# A two-helix minibinder for a bacterial nucleoside deaminase

The target is a bacterial nucleoside deaminase with this sequence: MRQAIKLAQQAVANGDHPFGALLVREGVVVLTAVNSVHTHHDLTRHAELNLVSQAAQRFSREFLAECTLVTSTEPCAMCAGAIYWSGISRVVFGCSAAALGTIAGGDFLIPCAEIFARGNRPVTVIGPMLVKEGTAVHQQYWPRLR

The binder has 84 residues and starts as: SEEARVLRELRDTEVAIGMTLADLADLTQEHKETLANAGRYSPGELAQARKDFADFMEEYTELMTGIKQRYGALQVELARVRAQ

Backbone model:
Amino acid sequence: MRQAIKLAQQAVANGDHPFGALLVREGVVVLTAVNSVHTHHDLTRHAELNLVSQAAQRFSREFLAECTLVTSTEPCAMCAGAIYWSGISRVVFGCSAAALGTIAGGDFLIPCAEIFARGNRPVTVIGPMLVKEGTAVHQQYWPRLR
Amino acid sequence: SEEARVLRELRDTEVAIGMTLADLADLTQEHKETLANAGRYSPGELAQARKDFADFMEEYTELMTGIKQRYGALQVELARVRAQ
Repeated sequence: MRQAIKLAQQAVANGDHPFGALLVREGVVVLTAVNSVHTHHDLTRHAELNLVSQAAQRFSREFLAECTLVTSTEPCAMCAGAIYWSGISRVVFGCSAAALGTIAGGDFLIPCAEIFARGNRPVTVIGPMLVKEGTAVHQQYWPRLR
Repeated sequence: SEEARVLRELRDTEVAIGMTLADLADLTQEHKETLANAGRYSPGELAQARKDFADFMEEYTELMTGIKQRYGALQVELARVRAQ
């Protein structure tokens, strides 16, 4: 989790939103991604979407089925769909969408587990892994933009 | 099956334990490095680093306790399911 939070901090330093994600297989980090919405001028460039897009180009679905996606913040509905399509079987997140909503505001806040439950393939969701370190990046970032 | 579900949840909980242990190790190593390089920091920066370490250590330790409790409960459930 701390690596994903550090990636979220790096995204802020790059001028993007505070989101970071990594892909793990058998305890080894095999890929990382950050939010690039502003740096790529693309509203879909969430950390999880970037991660899945890159992972699908590099790894088989069989490889991805043994992977865990670790993200600093609960995936939105768009990213949950991408994760499901990828074949990734396990998601771990720090800050929940609900907690982010209380900090940053927002609408259309759907728990990713509810989205995965609509599919025939099980996707394990572990979270929130709630720690002050994981919410602090949002508490520092979003109020400054309001 | 019920056994297959419990085995899957056990494996997922083992992943969470391993990740939390890695986070605790990283936090401890980072703090050790900060203290070893104390001359590069102001007194205020060191005070904040000590506070952050204590706060984060407490939170990750509490998280580990909850995950281990869940793991133990799943082991009991597995034994029950296998006895059926």

The site takes in the target's N-terminal end (M1, R2, K6), a set of strand residues (T68, V70, R90, V92, T124, I126), and a loop (M129, L130) that leads into a helix (V131, K132, E133). All structures and effects on binding described here are a prediction model's estimates, presumably sensible but not measured.

## Helix 1 and the target's N-terminal end

The first candidate makes two swaps in binder helix 1, V15L and D23A, and is predicted to diminish binding. In the starting design, V15 rests against target R90, while D23 hydrogen-bonds to the backbone of target M1 and R2. An alanine side chain cannot make those bonds, but the variant has no reliable modelled position, and either swap could be responsible.

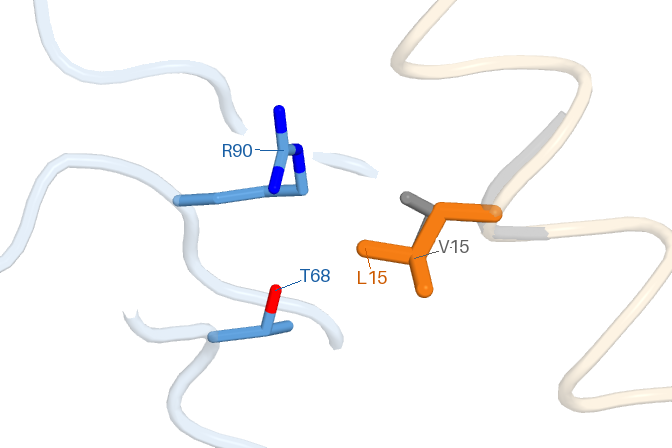
V15L overlaid on the earlier pose near target T68 and R90, with the old side chain gray, the new one orange and target residues blue. In every panel, a dashed line is a polar contact in that particular model; the discussion ignores those that don't recur across predictions.

R11K, L27A and L63I together are predicted to boost binding. K11 only grazes target R90, as arginine did, and A27 keeps the contact with target R2. On helix 2, I63 reaches target L130 as well as M129.

The packing also shifts nearby. Binder D23 and F56 gain target L130, and D26 settles against target R2, while F56, E59 and Y60 stop packing against target E133, K132 and R2, respectively. A closer fit around L130 may explain the gain, though no one swap can be credited. All three carry forward.

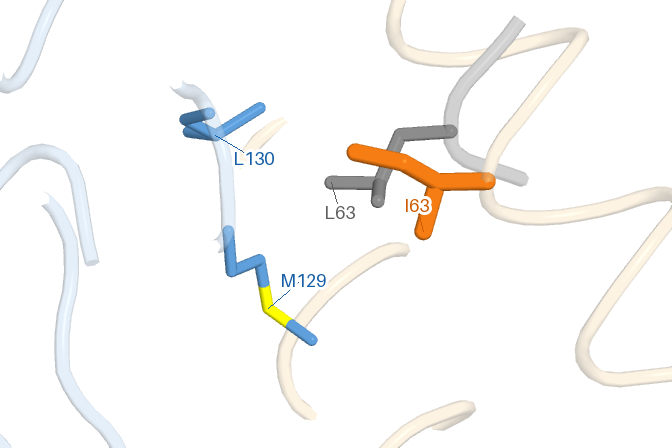
L63I beside target M129 and L130.

With D12E, the candidate is expected to be a much weaker binder than the best design so far. D12 forms a salt bridge with target R90 and a hydrogen bond to target T124. Glutamate keeps the charge but adds a methylene group, so the likely problem is reach: the longer side chain may not meet both partners.

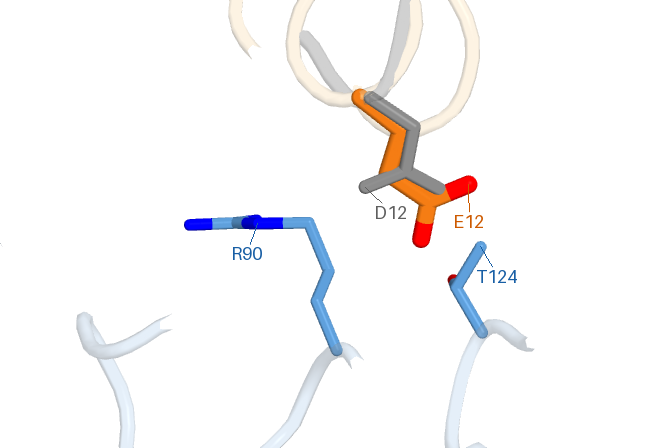
D12E on the earlier pose, with target R90 and T124.

Combining D23S, E30D and E59W is predicted to destabilize the complex severely. In the best design so far, D23 bonds to the target's N-terminal backbone, E30 pairs with target R2, and E59 hydrogen-bonds to the backbone of target L130, V131 and K132. Two shortened side chains and a bulky ring could upset all of these, although the new contacts cannot be placed.

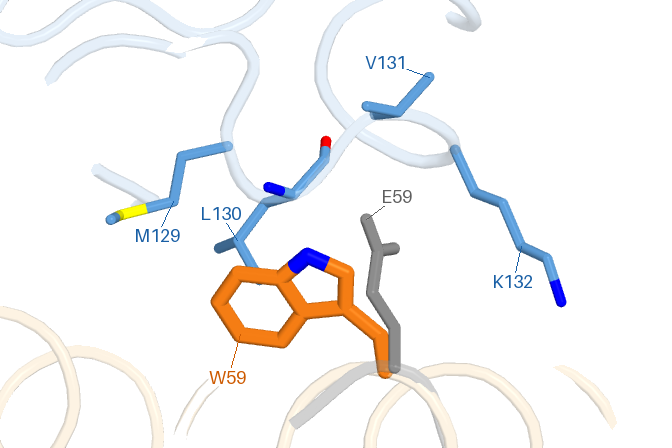
E59W on the earlier pose, with target M129 through K132.

K11H alone is predicted to be highly damaging. The binder's lysine makes only glancing contact with target R90, and the histidine variant has no dependable placement. The contacts do not explain so large an effect.

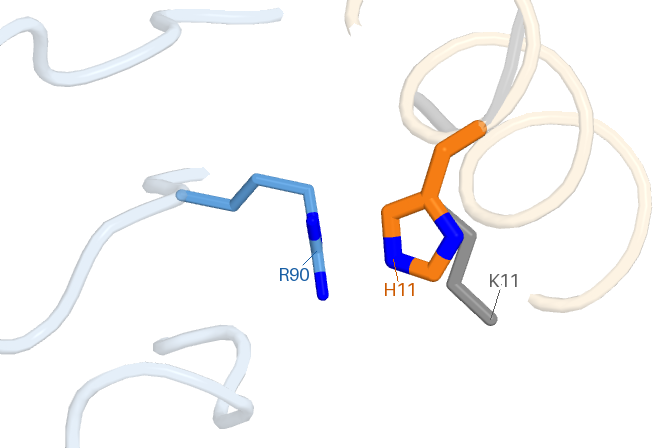
K11H on the earlier pose, next to target R90.

The next candidate carries A16Q, A27G and E58K and is expected to be a weaker binder. Before the swaps, A16 lightly touches target I126, A27 lies against target R2, and E58 forms a salt bridge with target K132. Crowding by glutamine, loosening of the helix by glycine and repulsion between lysines are all plausible causes.

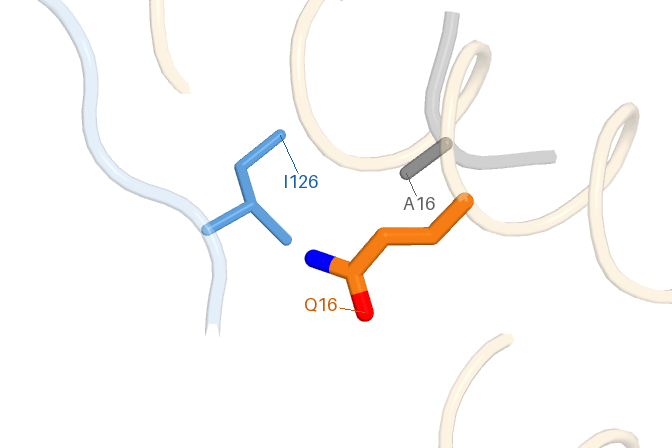
A16Q beside target I126.

Pairing D23W with A27D is predicted to diminish binding sharply. Both original residues lie against target R2, and D23 also touches target M1 and L130. An acid at position 27 might seem to suit the arginine, but any benefit is probably outweighed by putting a large ring in place of D23's hydrogen-bonding carboxylate.

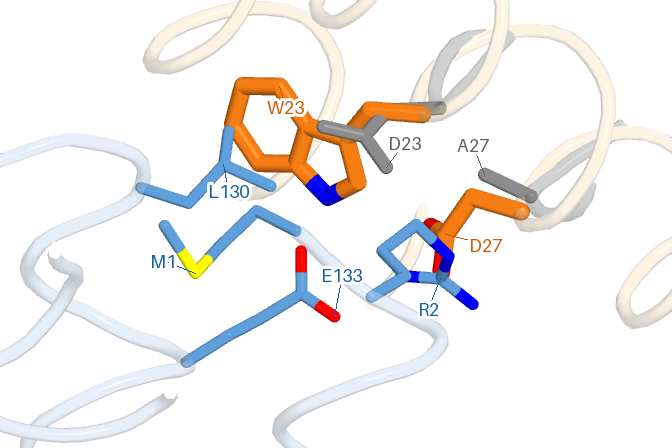
D23W and A27D on the earlier pose, with target M1, R2, L130 and E133.

D23G, A27T and E59L are predicted to be very damaging as a set. They remove the two binder acids that hydrogen-bond to target backbone, at M1 and R2 and at L130 through K132. Neither replacement has a side chain that can do this, and the branched threonine facing target R2 may also suit the helix less well than alanine.

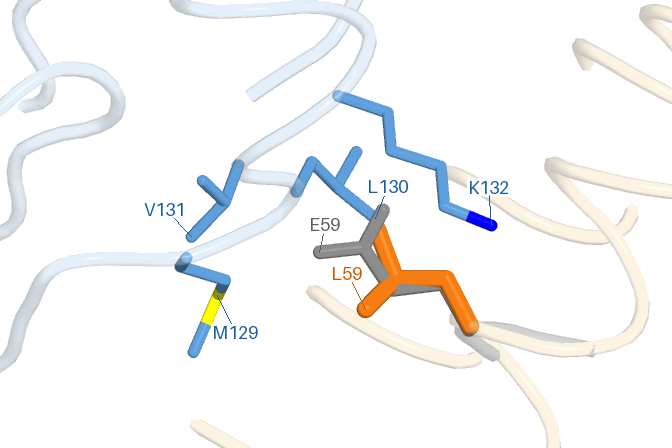
E59L on the earlier pose, with target M129 through K132.

A candidate with K11E and D23L is expected to be a far weaker binder. Position 11 reverses its charge at the fringe of target R90. Leucine at 23 is roughly aspartate's shape but cannot accept hydrogen bonds from target M1 and R2, which suggests that filling this space is not enough. Position 11 may share the blame.

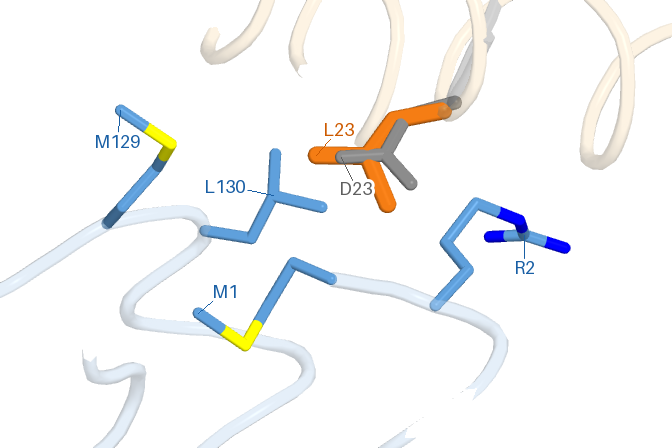
D23L on the earlier pose, with target M1, R2, M129 and L130.

Making D23P, E30T and F56V at once is predicted to destabilize the complex greatly. All three original residues contact target R2, and D23 and F56 also rest on target L130. Proline probably distorts helix 1, threonine cannot keep E30's salt bridge, and valine offers less packing surface than phenylalanine.

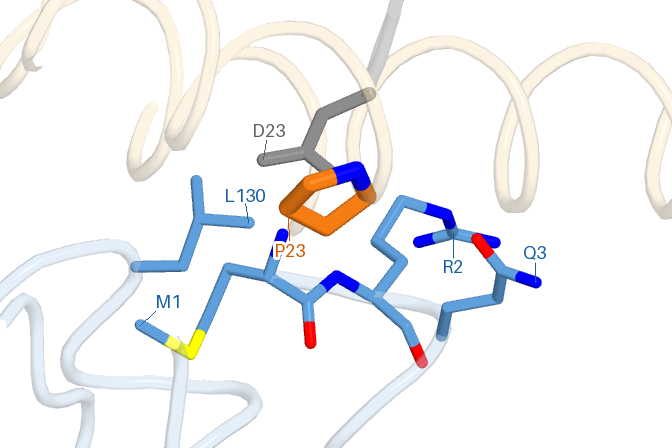
D23P on the earlier pose, with target M1, R2, Q3 and L130.

## The target's strands and the edge around K132

The single swap M19L is predicted to stabilize the complex. Like methionine, leucine sits against target V70 and V92, and its branched, less flexible side chain may fit these nonpolar strand residues better. Binder V15 gains a contact with target T68, while binder K51 comes near the like-charged target K132, apparently without cancelling the benefit. L19 joins the best design so far.

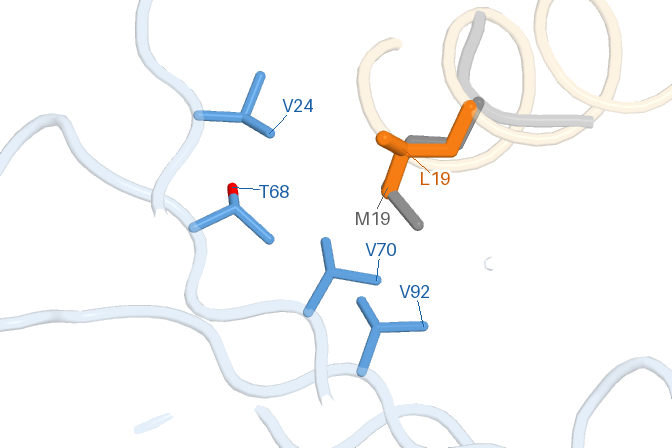
M19L among target V24, T68, V70 and V92.

D12E, A27R and D55H in combination are predicted to diminish binding substantially. The first lengthens the acid that meets target R90 and T124, a change already unfavorable alone. A27R would also put a positive charge beside target R2, and D55H removes the acid paired with target K132. Their separate costs are unknown.

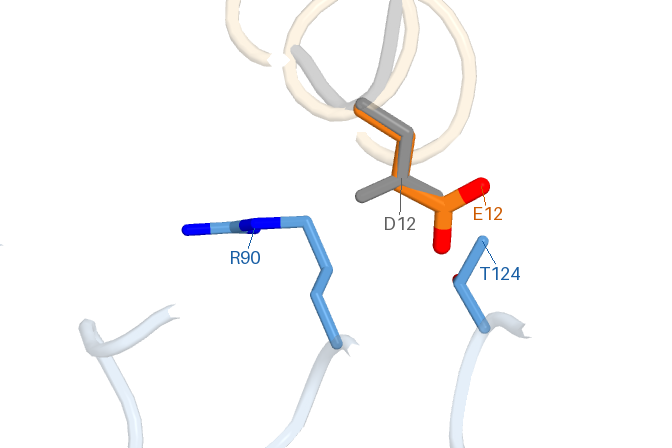
D12E overlaid on the earlier pose, near target R90 and T124.

On its own, E59M is predicted to be severely damaging. In the best design so far, E59 leans on target L130 and hydrogen-bonds to the backbone of L130 and V131. Methionine has similar length but no carboxylate, so the hydrogen bonds appear to be what this position contributes.

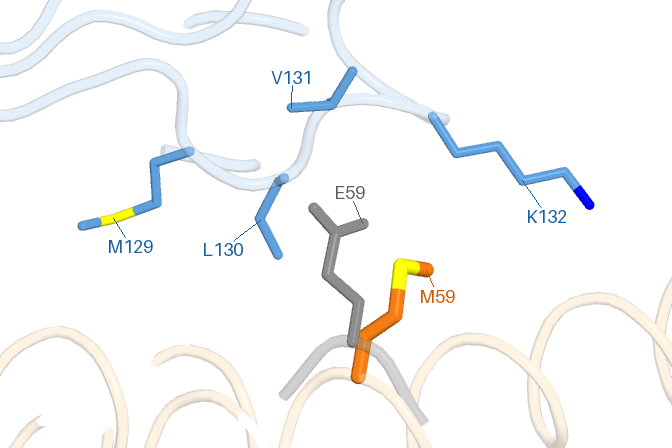
E59M on the earlier pose, with target M129 through K132.

## From target T124 to the M129 loop

I67Y is predicted to be tolerated, leaving binding about the same. Binder I67 has no consistent contact with the target, whereas tyrosine reaches target M129. The added contact brings no evident gain, and the best design so far keeps isoleucine.

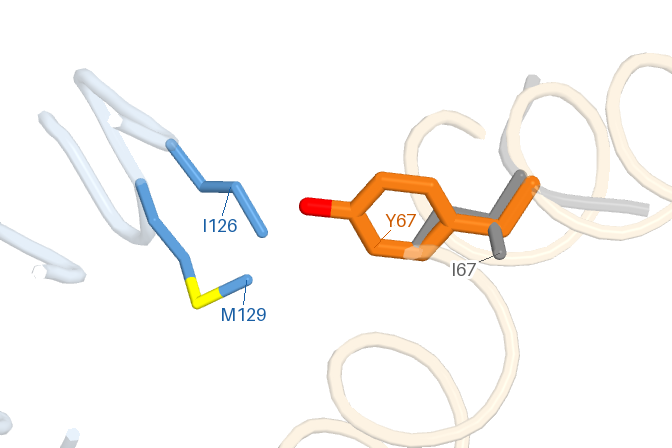
I67Y near target I126 and M129.

With D12Q and D55K, the design is expected to be a much weaker binder. Both original acids form salt bridges, D12 with target R90 and D55 with target K132. Glutamine might still hydrogen-bond to target T124 but has no charge, and lysine at 55 would probably repel K132.

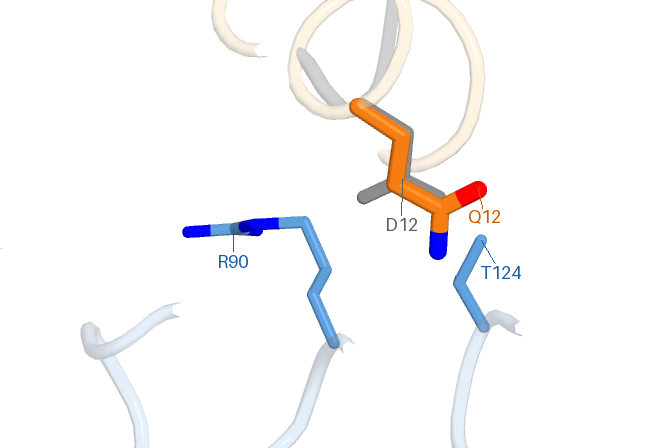
D12Q on the earlier pose, with target R90 and T124.

T20L together with I67Y is predicted to be advantageous. Threonine scarcely reaches target M129, but leucine packs against it, while Y67 only brushes target I126 and M129. Since I67Y alone makes little difference, the gain probably comes from L20's nonpolar contact, with or without help from the tyrosine. Both swaps carry forward.

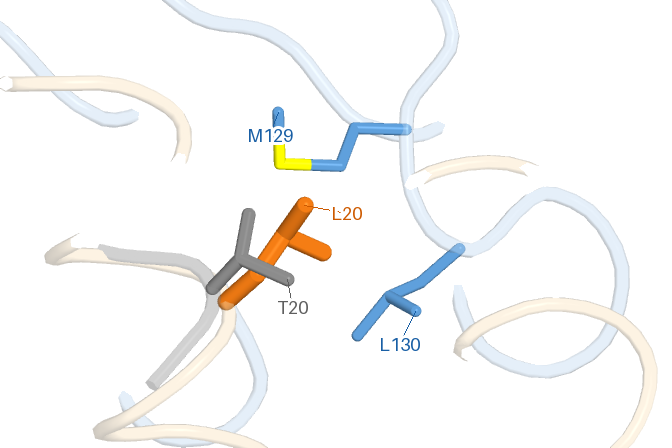
T20L beside target M129 and L130.

A candidate combining T61N, I63L, Y67F and R80E is predicted to boost binding, and all four swaps are kept. Position 63 returns to leucine, trading a faint contact with target L130 for packing against M129. F67, lacking tyrosine's hydroxyl, settles onto target I126. Positions 61 and 80 have no lasting target contact before or after, so better nonpolar packing is the likeliest explanation, though no swap is isolated.

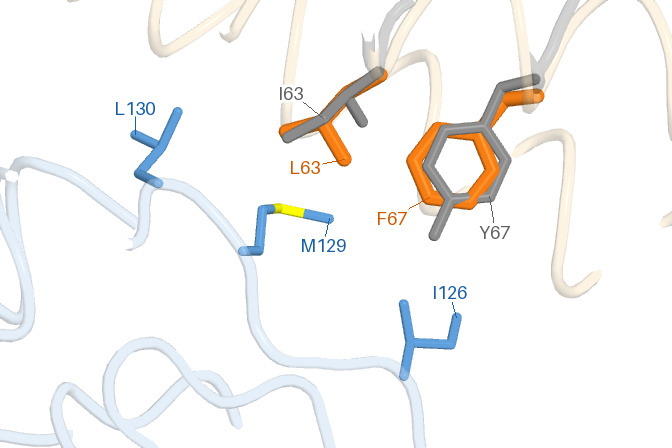
Y67F and I63L with target I126, M129 and L130.

## The interface as a whole

That last candidate is the best overall and is expected to be a much stronger binder than the starting design. It carries R11K, M19L, T20L, L27A, T61N, I67F and R80E, giving this sequence: SEEARVLRELKDTEVAIGLLLADLADATQEHKETLANAGRYSPGELAQARKDFADFMEEYNELMTGFKQRYGALQVELAEVRAQ

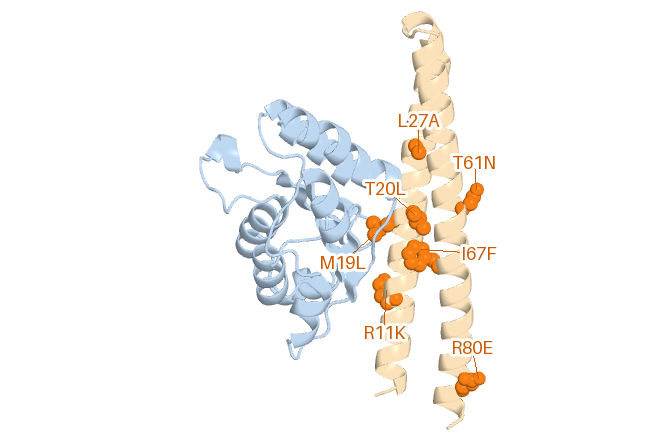
The whole final complex, with the target pale blue, the binder pale orange and side chains that differ from the start as orange spheres.

The predictions favor a binder with precisely placed acids around a nonpolar center. Aspartate at 12 meets target R90 and T124, and glutamate at 59 bonds to the backbone of target L130 and V131; single swaps support both choices. Aspartate at 23 holds the backbone of target M1 and R2, although its replacements all come with other swaps. Binder D26 and E30 pair with target R2 and K6, and D55 with target K132.

For packing, the favored design has leucine at 19 against target V70 and V92, and leucines at 20 and 63 against target M129. Binder F56 covers target R2 and L130, F67 lies on target I126, V15 meets target T68 and R90, and the small A27 sits by target R2. The predictions argue against lengthening D12, replacing the backbone-binding acids with uncharged side chains, placing positive charges opposite target R2 or K132, and putting histidine at 11.